# Nanobody substitutions at the interface with a DUF6292 protein

The target is a DUF6292 domain-containing protein from Pseudonocardiaceae.

Target sequence: MDWEFDDDSAARALLAYVSKVTRALGLSGECSCVQSDGSRLGAYLALDGHLPGFADRDVALLWEEGRGWAVAVEADSAEPPFVLARLRGPVLPEPAAVARWVEGLDLVDDDRTLLAAR

Starting nanobody, numbered sequentially rather than by an antibody scheme: EVQLVESGGGLVQPGGSLRLSCAASGRTSNIAYMAWYRQAPGKGRELVAGINNEGETIYADSVKGRFTISRDNAKNTLYLQMNSLRPEDTAVYYCVAVKDNDEYDDGASYRPIWYWGQGTLVTVSS

Here is the predicted structure of the unmutated complex.
Amino acid sequence: MDWEFDDDSAARALLAYVSKVTRALGLSGECSCVQSDGSRLGAYLALDGHLPGFADRDVALLWEEGRGWAVAVEADSAEPPFVLARLRGPVLPEPAAVARWVEGLDLVDDDRTLLAAR
Amino acid sequence: EVQLVESGGGLVQPGGSLRLSCAASGRTSNIAYMAWYRQAPGKGRELVAGINNEGETIYADSVKGRFTISRDNAKNTLYLQMNSLRPEDTAVYYCVAVKDNDEYDDGASYRPIWYWGQGTLVTVSS
């Protein structure tokens, strides 16, 4: 988190930033949220489609204070999302950079792409 | 670039066990996720089990409690212990690795890079 000491201000700034990322991704924002658990901020953005090899699991972007963006799939209902990869670099990259990274994930709508990708 | 070499497949009777190994070599820095996928005849590839750099694991429901994934980071080797094997576990098993991007690489560096092994056949049959 680049802004420093005010939880309300930091949460509003993160929400504004996440909104820009959501727009850059072409998402409605209805399946996204920003949260604070007292001392740590995070965000969750549900993505459309599936990661290759994860046809039965929902995929999301996570943002974690101090760690930046990650792509994850849902685990069992009692477990946190399972992180596959992180966008290395700045904790708050430009929304367009996040969008380009997500485009590189090659999200798919069904299992047939996996058969072709050998 | 990363090369993945699987071993340990074979023919086994139902109820038996096998241990698969996958040795990763080459430019293995920044591997964020390793996994086993399988492809049964006439079906698509599916996740069997995965493990990330933090040691967290994920399993397909069909193998939970029977299969255990583990990783030796010092050797860059991934394992799958397969117990209580059933005929429906018959498949080609693939080792998979995904590398994180690096922000200073060229345009391709904004994509996680997926590496796949050649596969090892597991046949569970009486």

All structures, and all gains, losses and ties in binding, are computed estimates rather than measurements.

## CDR2 and CDR3 against the target's strand and helix

Candidate 1 changes binder asparagine 52 to isoleucine and threonine 57 to leucine. Asn52 rests against target Phe82 and hydrogen-bonds to the Val83 backbone, while Thr57 only grazes Phe82. With these substitutions, the binder is predicted to hold the target far less firmly. No reliable pose emerges. Isoleucine's side chain cannot hydrogen-bond to the strand, which may contribute.

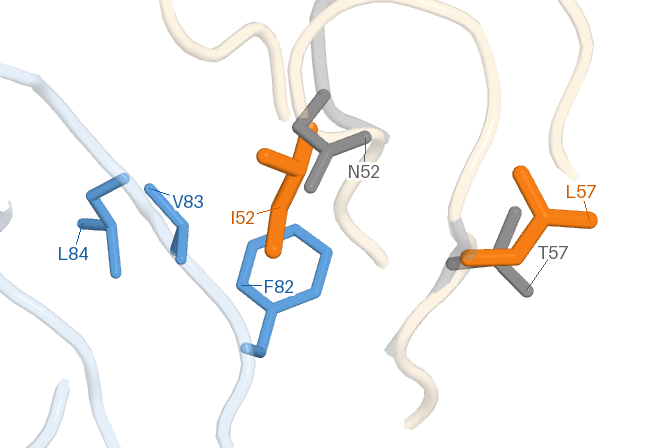
Asparagine 52 to isoleucine and threonine 57 to leucine on the earlier pose, with old side chains gray, new ones orange, and target Phe82, Val83 and Leu84 blue. Throughout, dashed lines are the polar contacts of just the one model drawn; only those that persist from model to model count as bonds in the text.

Candidate 2 changes glutamate 54 to tyrosine and tryptophan 114 to leucine. Glu54 forms salt bridges with target Arg67 and Arg86, and Trp114 lies against target Pro52 and Leu84. In brief, predicted binding is far worse. The binder cannot be placed with confidence, perhaps for lack of the negative charge, the large ring or both.

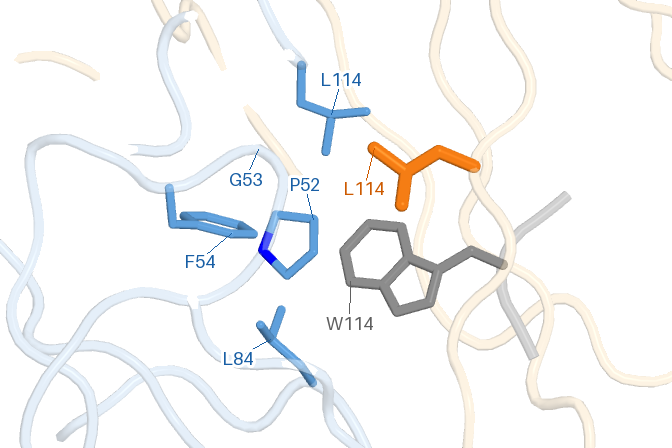
Tryptophan 114 to leucine, near target Pro52, Gly53, Phe54 and Leu84.

Candidate 3 changes asparagine 101 to threonine and serine 109 to aspartate. Asn101 hydrogen-bonds to target Trp101, whereas Ser109 has no lasting contact. The computed change in binding is a large increase, and both substitutions are carried forward. In a shifted pose, Thr101 makes a backbone hydrogen bond to target Arg88, while Asp109 meets target Ala97 and forms a salt bridge with Arg100. Anchoring CDR3 to both loop and helix plausibly helps, although neither substitution is tested alone.

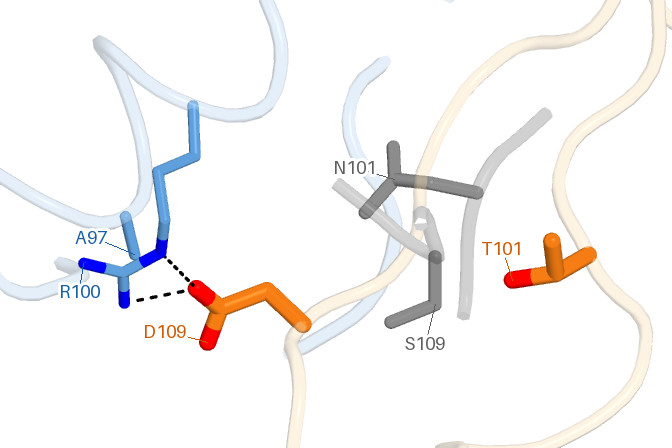
Asparagine 101 to threonine and serine 109 to aspartate on the new pose, with target Ala97 and Arg100.

Candidate 4 changes threonine 57 to arginine and arginine 111 to tyrosine. Thr57 grazes target Phe82, and Arg111 lies against target Arg100 despite their like charges. The modelled association is much weaker than in the best design so far. Arg57 still only grazes Phe82, and Tyr111 meets target Gly104. The binder loses contacts from Val98 to target Leu84 and from Asp100 to target Trp101, which may outweigh any relief of repulsion.

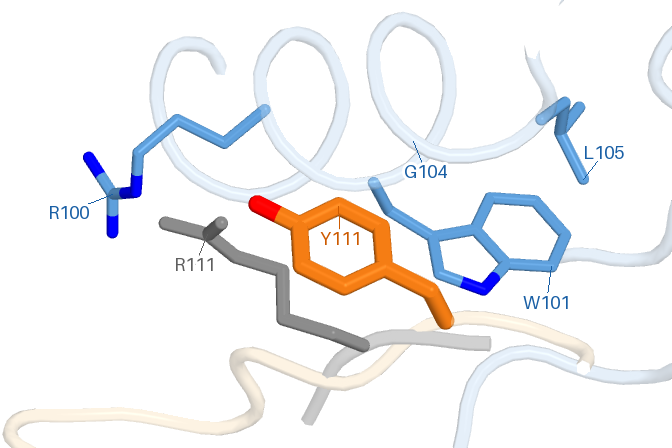
Arginine 111 to tyrosine, near target Arg100, Trp101, Gly104 and Leu105.

Candidate 5 changes arginine 111, beside target Arg100, to asparagine and proline 112 to isoleucine. Pro112 sits against target Trp101, Gly104 and Leu105. Predicted binding is roughly level with candidate 3, which is retained. Asn111 skims target Gly104, while Ile112 contacts Leu105 and makes a backbone hydrogen bond with Gly104. Losses elsewhere, including binder Tyr37's contacts with target Pro52, may offset this bond.

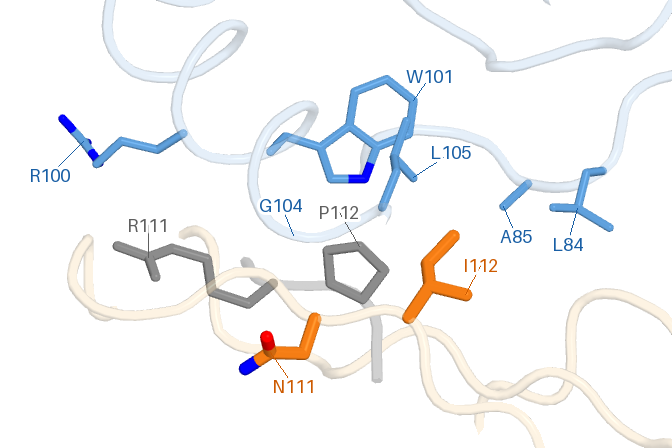
Proline 112 to isoleucine and arginine 111 to asparagine, near target Arg100, Trp101, Gly104 and Leu105.

Candidate 6 changes aspartate 109 to glutamine and tryptophan 114 to serine. Asp109 pairs with target Arg100, while Trp114 touches target Pro52 and hydrogen-bonds to the Leu105 backbone. This variant is predicted to be a much weaker binder than the best design so far. The pose moves, Gln109 scarcely reaches Arg100, and Ser114 has no stable partner, suggesting that two anchors are lost together.

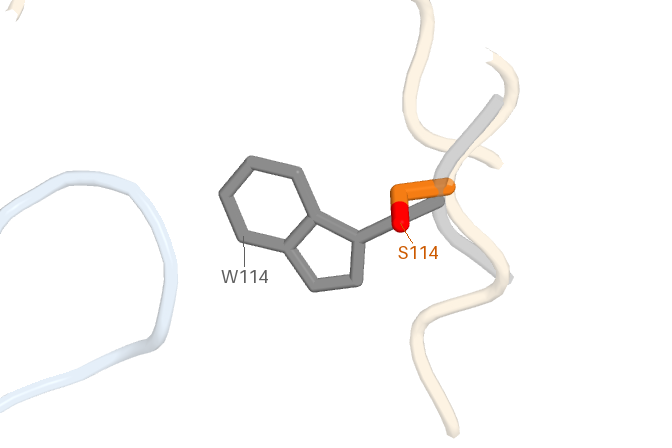
Tryptophan 114 to serine on the new pose, with no target residue close enough to draw.

## Contacts around target Phe82, Arg88 and Arg100

Candidate 7 changes threonine 57 to isoleucine and aspartate 102 to asparagine. The original residues lightly touch target Phe82 and Arg88, respectively. The binder is expected to grip the target far less firmly than candidate 3. Ile57 remains peripheral, Asn102 has no steady partner, and the same Val98 and Asp100 contacts disappear as in candidate 4. Removing a negative charge near Arg88 may matter, but the contacts do not fully explain so large a drop.

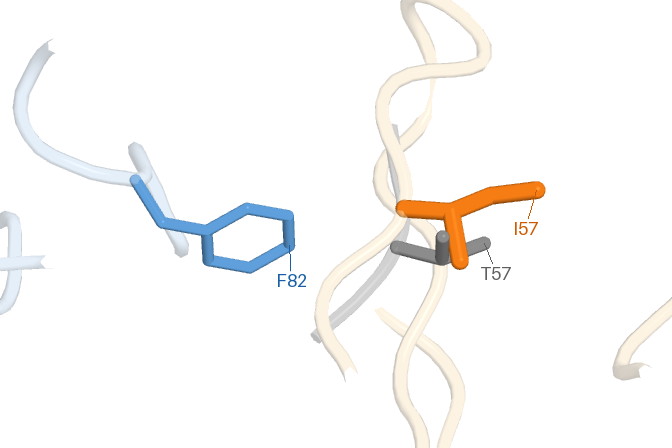
Threonine 57 to isoleucine, near target Phe82.

Candidate 8 changes threonine 101 to methionine and aspartate 102 to glutamine. Thr101 bonds through its backbone to target Arg88, which Asp102 brushes. Put simply, the prediction is far worse than for the best design so far. In a shifted pose, Met101 loses contact, while Gln102 touches target Leu87 and hydrogen-bonds to the Arg86 and Arg88 backbones. These bonds apparently cannot compensate for the rearrangement, which also costs CDR1 contacts.

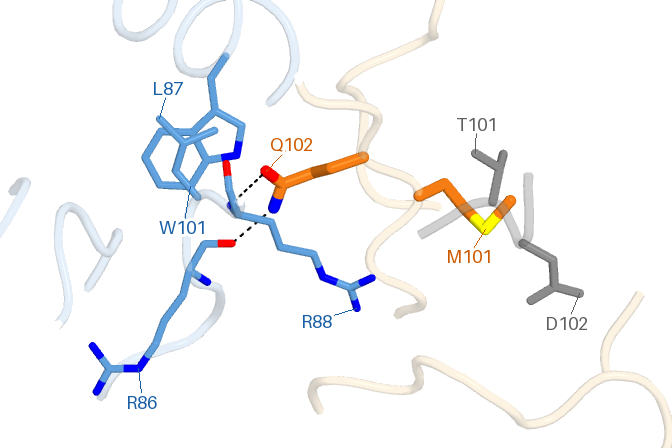
Threonine 101 to methionine and aspartate 102 to glutamine on the new pose, with target Arg86, Leu87, Arg88 and Trp101.

Candidate 9 changes valine 98 to leucine and aspartate 109 to asparagine. Val98 touches target Leu84, and Asp109 engages target Ala97 and Arg100. The computed change in binding is negligible, so candidate 3 stays. Leu98 reaches target Leu105, and Asn109 hydrogen-bonds to Arg100. A new salt bridge from binder Asp100 to target Arg88 may help balance the lost one.

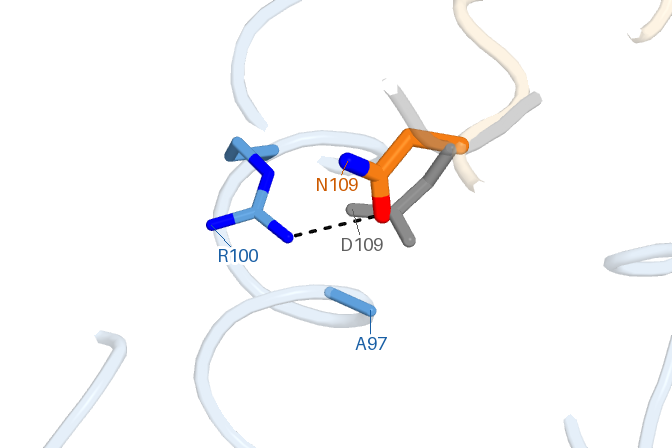
Aspartate 109 to asparagine, near target Ala97 and Arg100.

Candidate 10 changes asparagine 52 to tryptophan and aspartate 109 to methionine. Asn52 engages target Phe82 and Val83, and Asp109 pairs with target Arg100. The predicted interaction is much weaker than in the best design so far. No dependable pose is found. Crowding at the strand and loss of charge at the helix are both plausible causes.

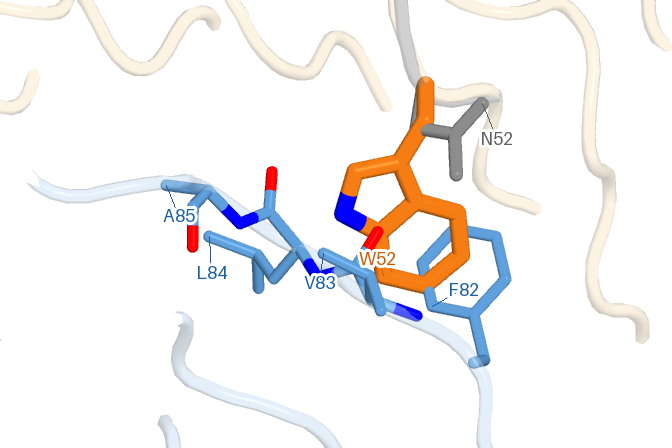
Asparagine 52 to tryptophan on the earlier pose, with target Phe82 through Ala85.

Candidate 11 changes asparagine 52, on target Phe82 and Val83, to tyrosine and arginine 111, beside target Arg100, to glutamate. Predicted binding falls sharply relative to candidate 3. Glutamate could in principle attract Arg100, but no trustworthy pose is available to show this. The recurring losses suggest that position 52 tolerates bulk poorly.

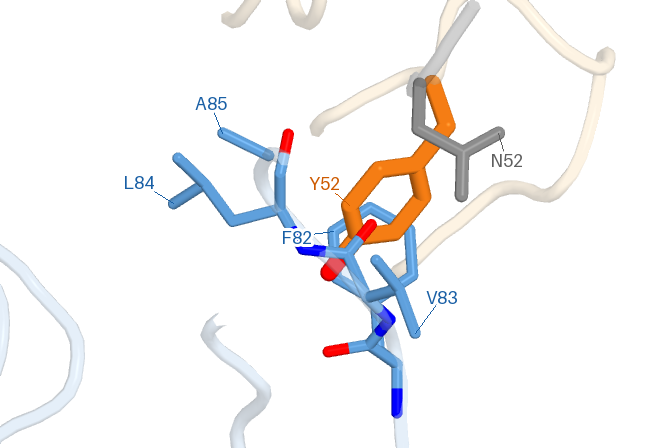
Asparagine 52 to tyrosine on the earlier pose, with target Phe82 through Ala85.

Candidate 12 changes aspartate 109, the partner of target Arg100, to asparagine and tryptophan 114, which contacts target Pro52 and Leu105, to tyrosine. This variant is modelled as a weaker binder than the best design so far. The pose shifts, Asn109 disengages, and Tyr114 only brushes Pro52, with no bond to Leu105. Because Asn109 is tolerated in candidate 9, albeit alongside Leu98, the missing tryptophan is the likelier cause.

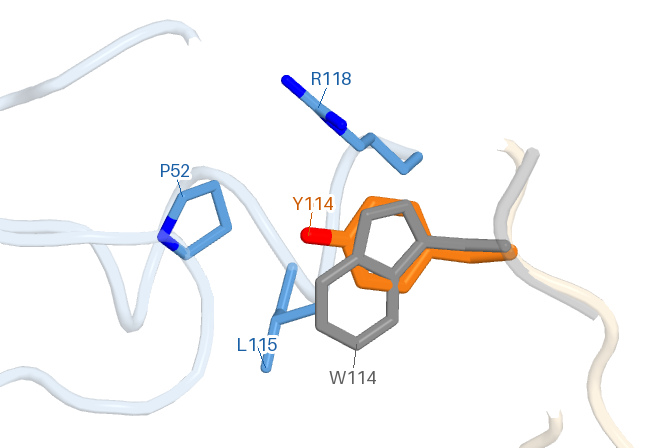
Tryptophan 114 to tyrosine on the new pose, with target Pro52, Leu115 and Arg118.

Candidate 13 changes asparagine 52 and threonine 57 to phenylalanine. Asn52 engages target Phe82 and Val83, while Thr57 grazes Phe82. With both rings, the binder is predicted to hold on far less firmly than candidate 3. Phe52 nestles among target Phe54, Val73, Phe82 and Leu84, and Phe57 has no lasting contact. The added nonpolar packing may not repay the lost Val83 hydrogen bond and the shift in pose.

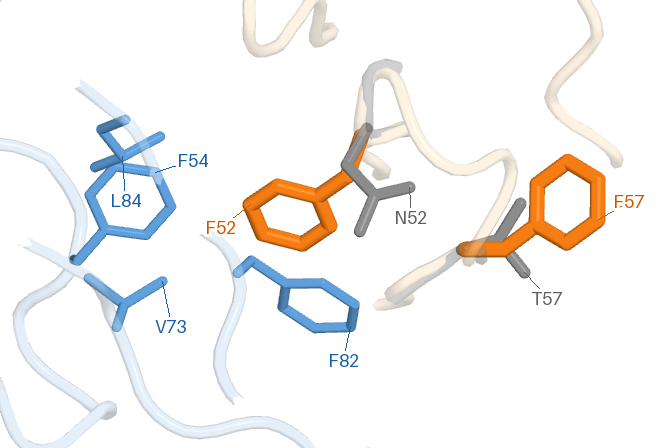
Asparagine 52 and threonine 57 to phenylalanine on the new pose, with target Phe54, Val73, Phe82 and Leu84.

## The nonpolar surface between strand and helix

Candidate 14 changes valine 98 to leucine and proline 112 to leucine. Val98 touches target Leu84, and Pro112 sits on target Trp101, Gly104 and Leu105. In a word, predicted binding is better than for candidate 3, and both substitutions are kept. Leu98 meets target Leu105, while Leu112 spans target Ala85, Trp101 and Leu105 and makes a backbone hydrogen bond with Trp101. The leucines probably fill this surface more completely, and replacing proline frees a backbone NH, but their separate contributions are unresolved.

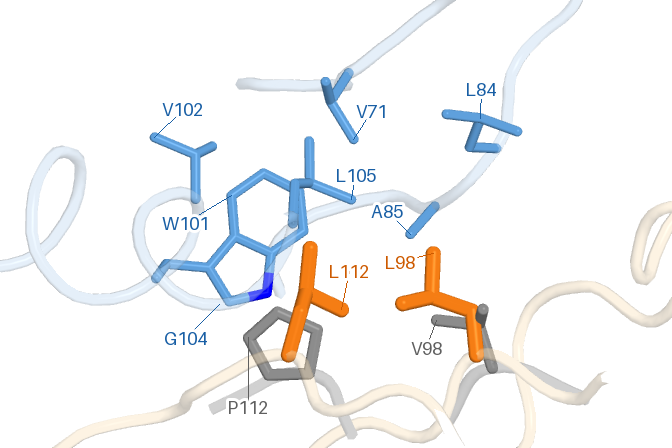
Valine 98 to leucine and proline 112 to leucine, near target Leu84, Ala85, Trp101 and Leu105.

Candidate 15 changes glutamate 54 to aspartate and leucine 112 to phenylalanine. Glu54 pairs with target Arg67 and Arg86, and Leu112 contacts target Ala85, Trp101 and Leu105. Computed binding is down relative to candidate 14. Asp54 keeps both salt bridges and Phe112 retains the packing partners, but the pose shifts and the backbone bond moves to target Gly104. The shorter acid or the bulkier ring may impair the fit.

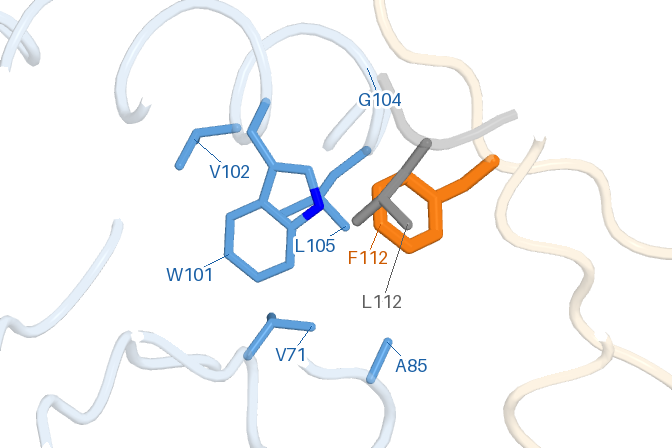
Leucine 112 to phenylalanine, near target Ala85, Trp101, Gly104 and Leu105.

## The whole interface

Candidate 14 is the best design overall, carrying Leu98, Thr101, Asp109 and Leu112. Its interface is modelled with confidence, and its predicted binding is far better than that of the starting nanobody.

Final sequence: EVQLVESGGGLVQPGGSLRLSCAASGRTSNIAYMAWYRQAPGKGRELVAGINNEGETIYADSVKGRFTISRDNAKNTLYLQMNSLRPEDTAVYYCVALKDTDEYDDGADYRLIWYWGQGTLVTVSS

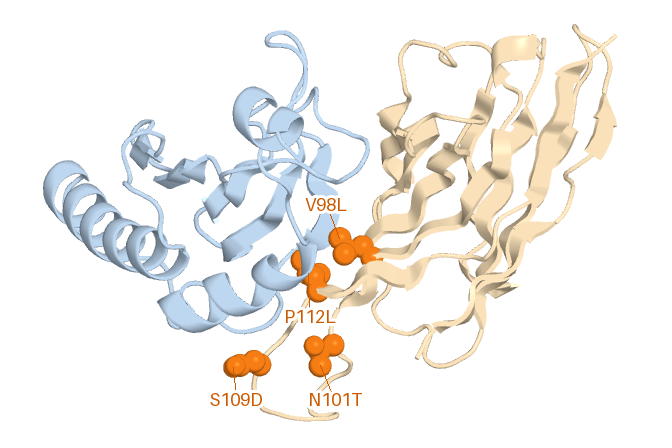
The final complex, with the target pale blue, the binder pale orange and side chains that differ from the start as orange spheres.

The predictions favor a binder that combines backbone hydrogen bonds, fitted nonpolar packing and acids facing the target's arginines, although paired substitutions make each single-position preference an inference. In CDR2, they favor a small polar Asn52 for the target's Val83 backbone and Glu54 for its Arg67 and Arg86. In CDR3, they favor leucines at 98 and 112, with Trp114, around target Leu105. Binder Asp100 and Thr101 engage target Arg88, while position 109 suits an acid, or possibly a short hydrogen-bonding amide, facing target Arg100.

The predictions disfavor hydrophobic or aromatic replacements at binder position 52, smaller side chains at 114, larger ones at 57 and loss of the acid at 102. Extra contacts alone are a poor guide, since a larger side chain can gain neighbors while contacts elsewhere are lost.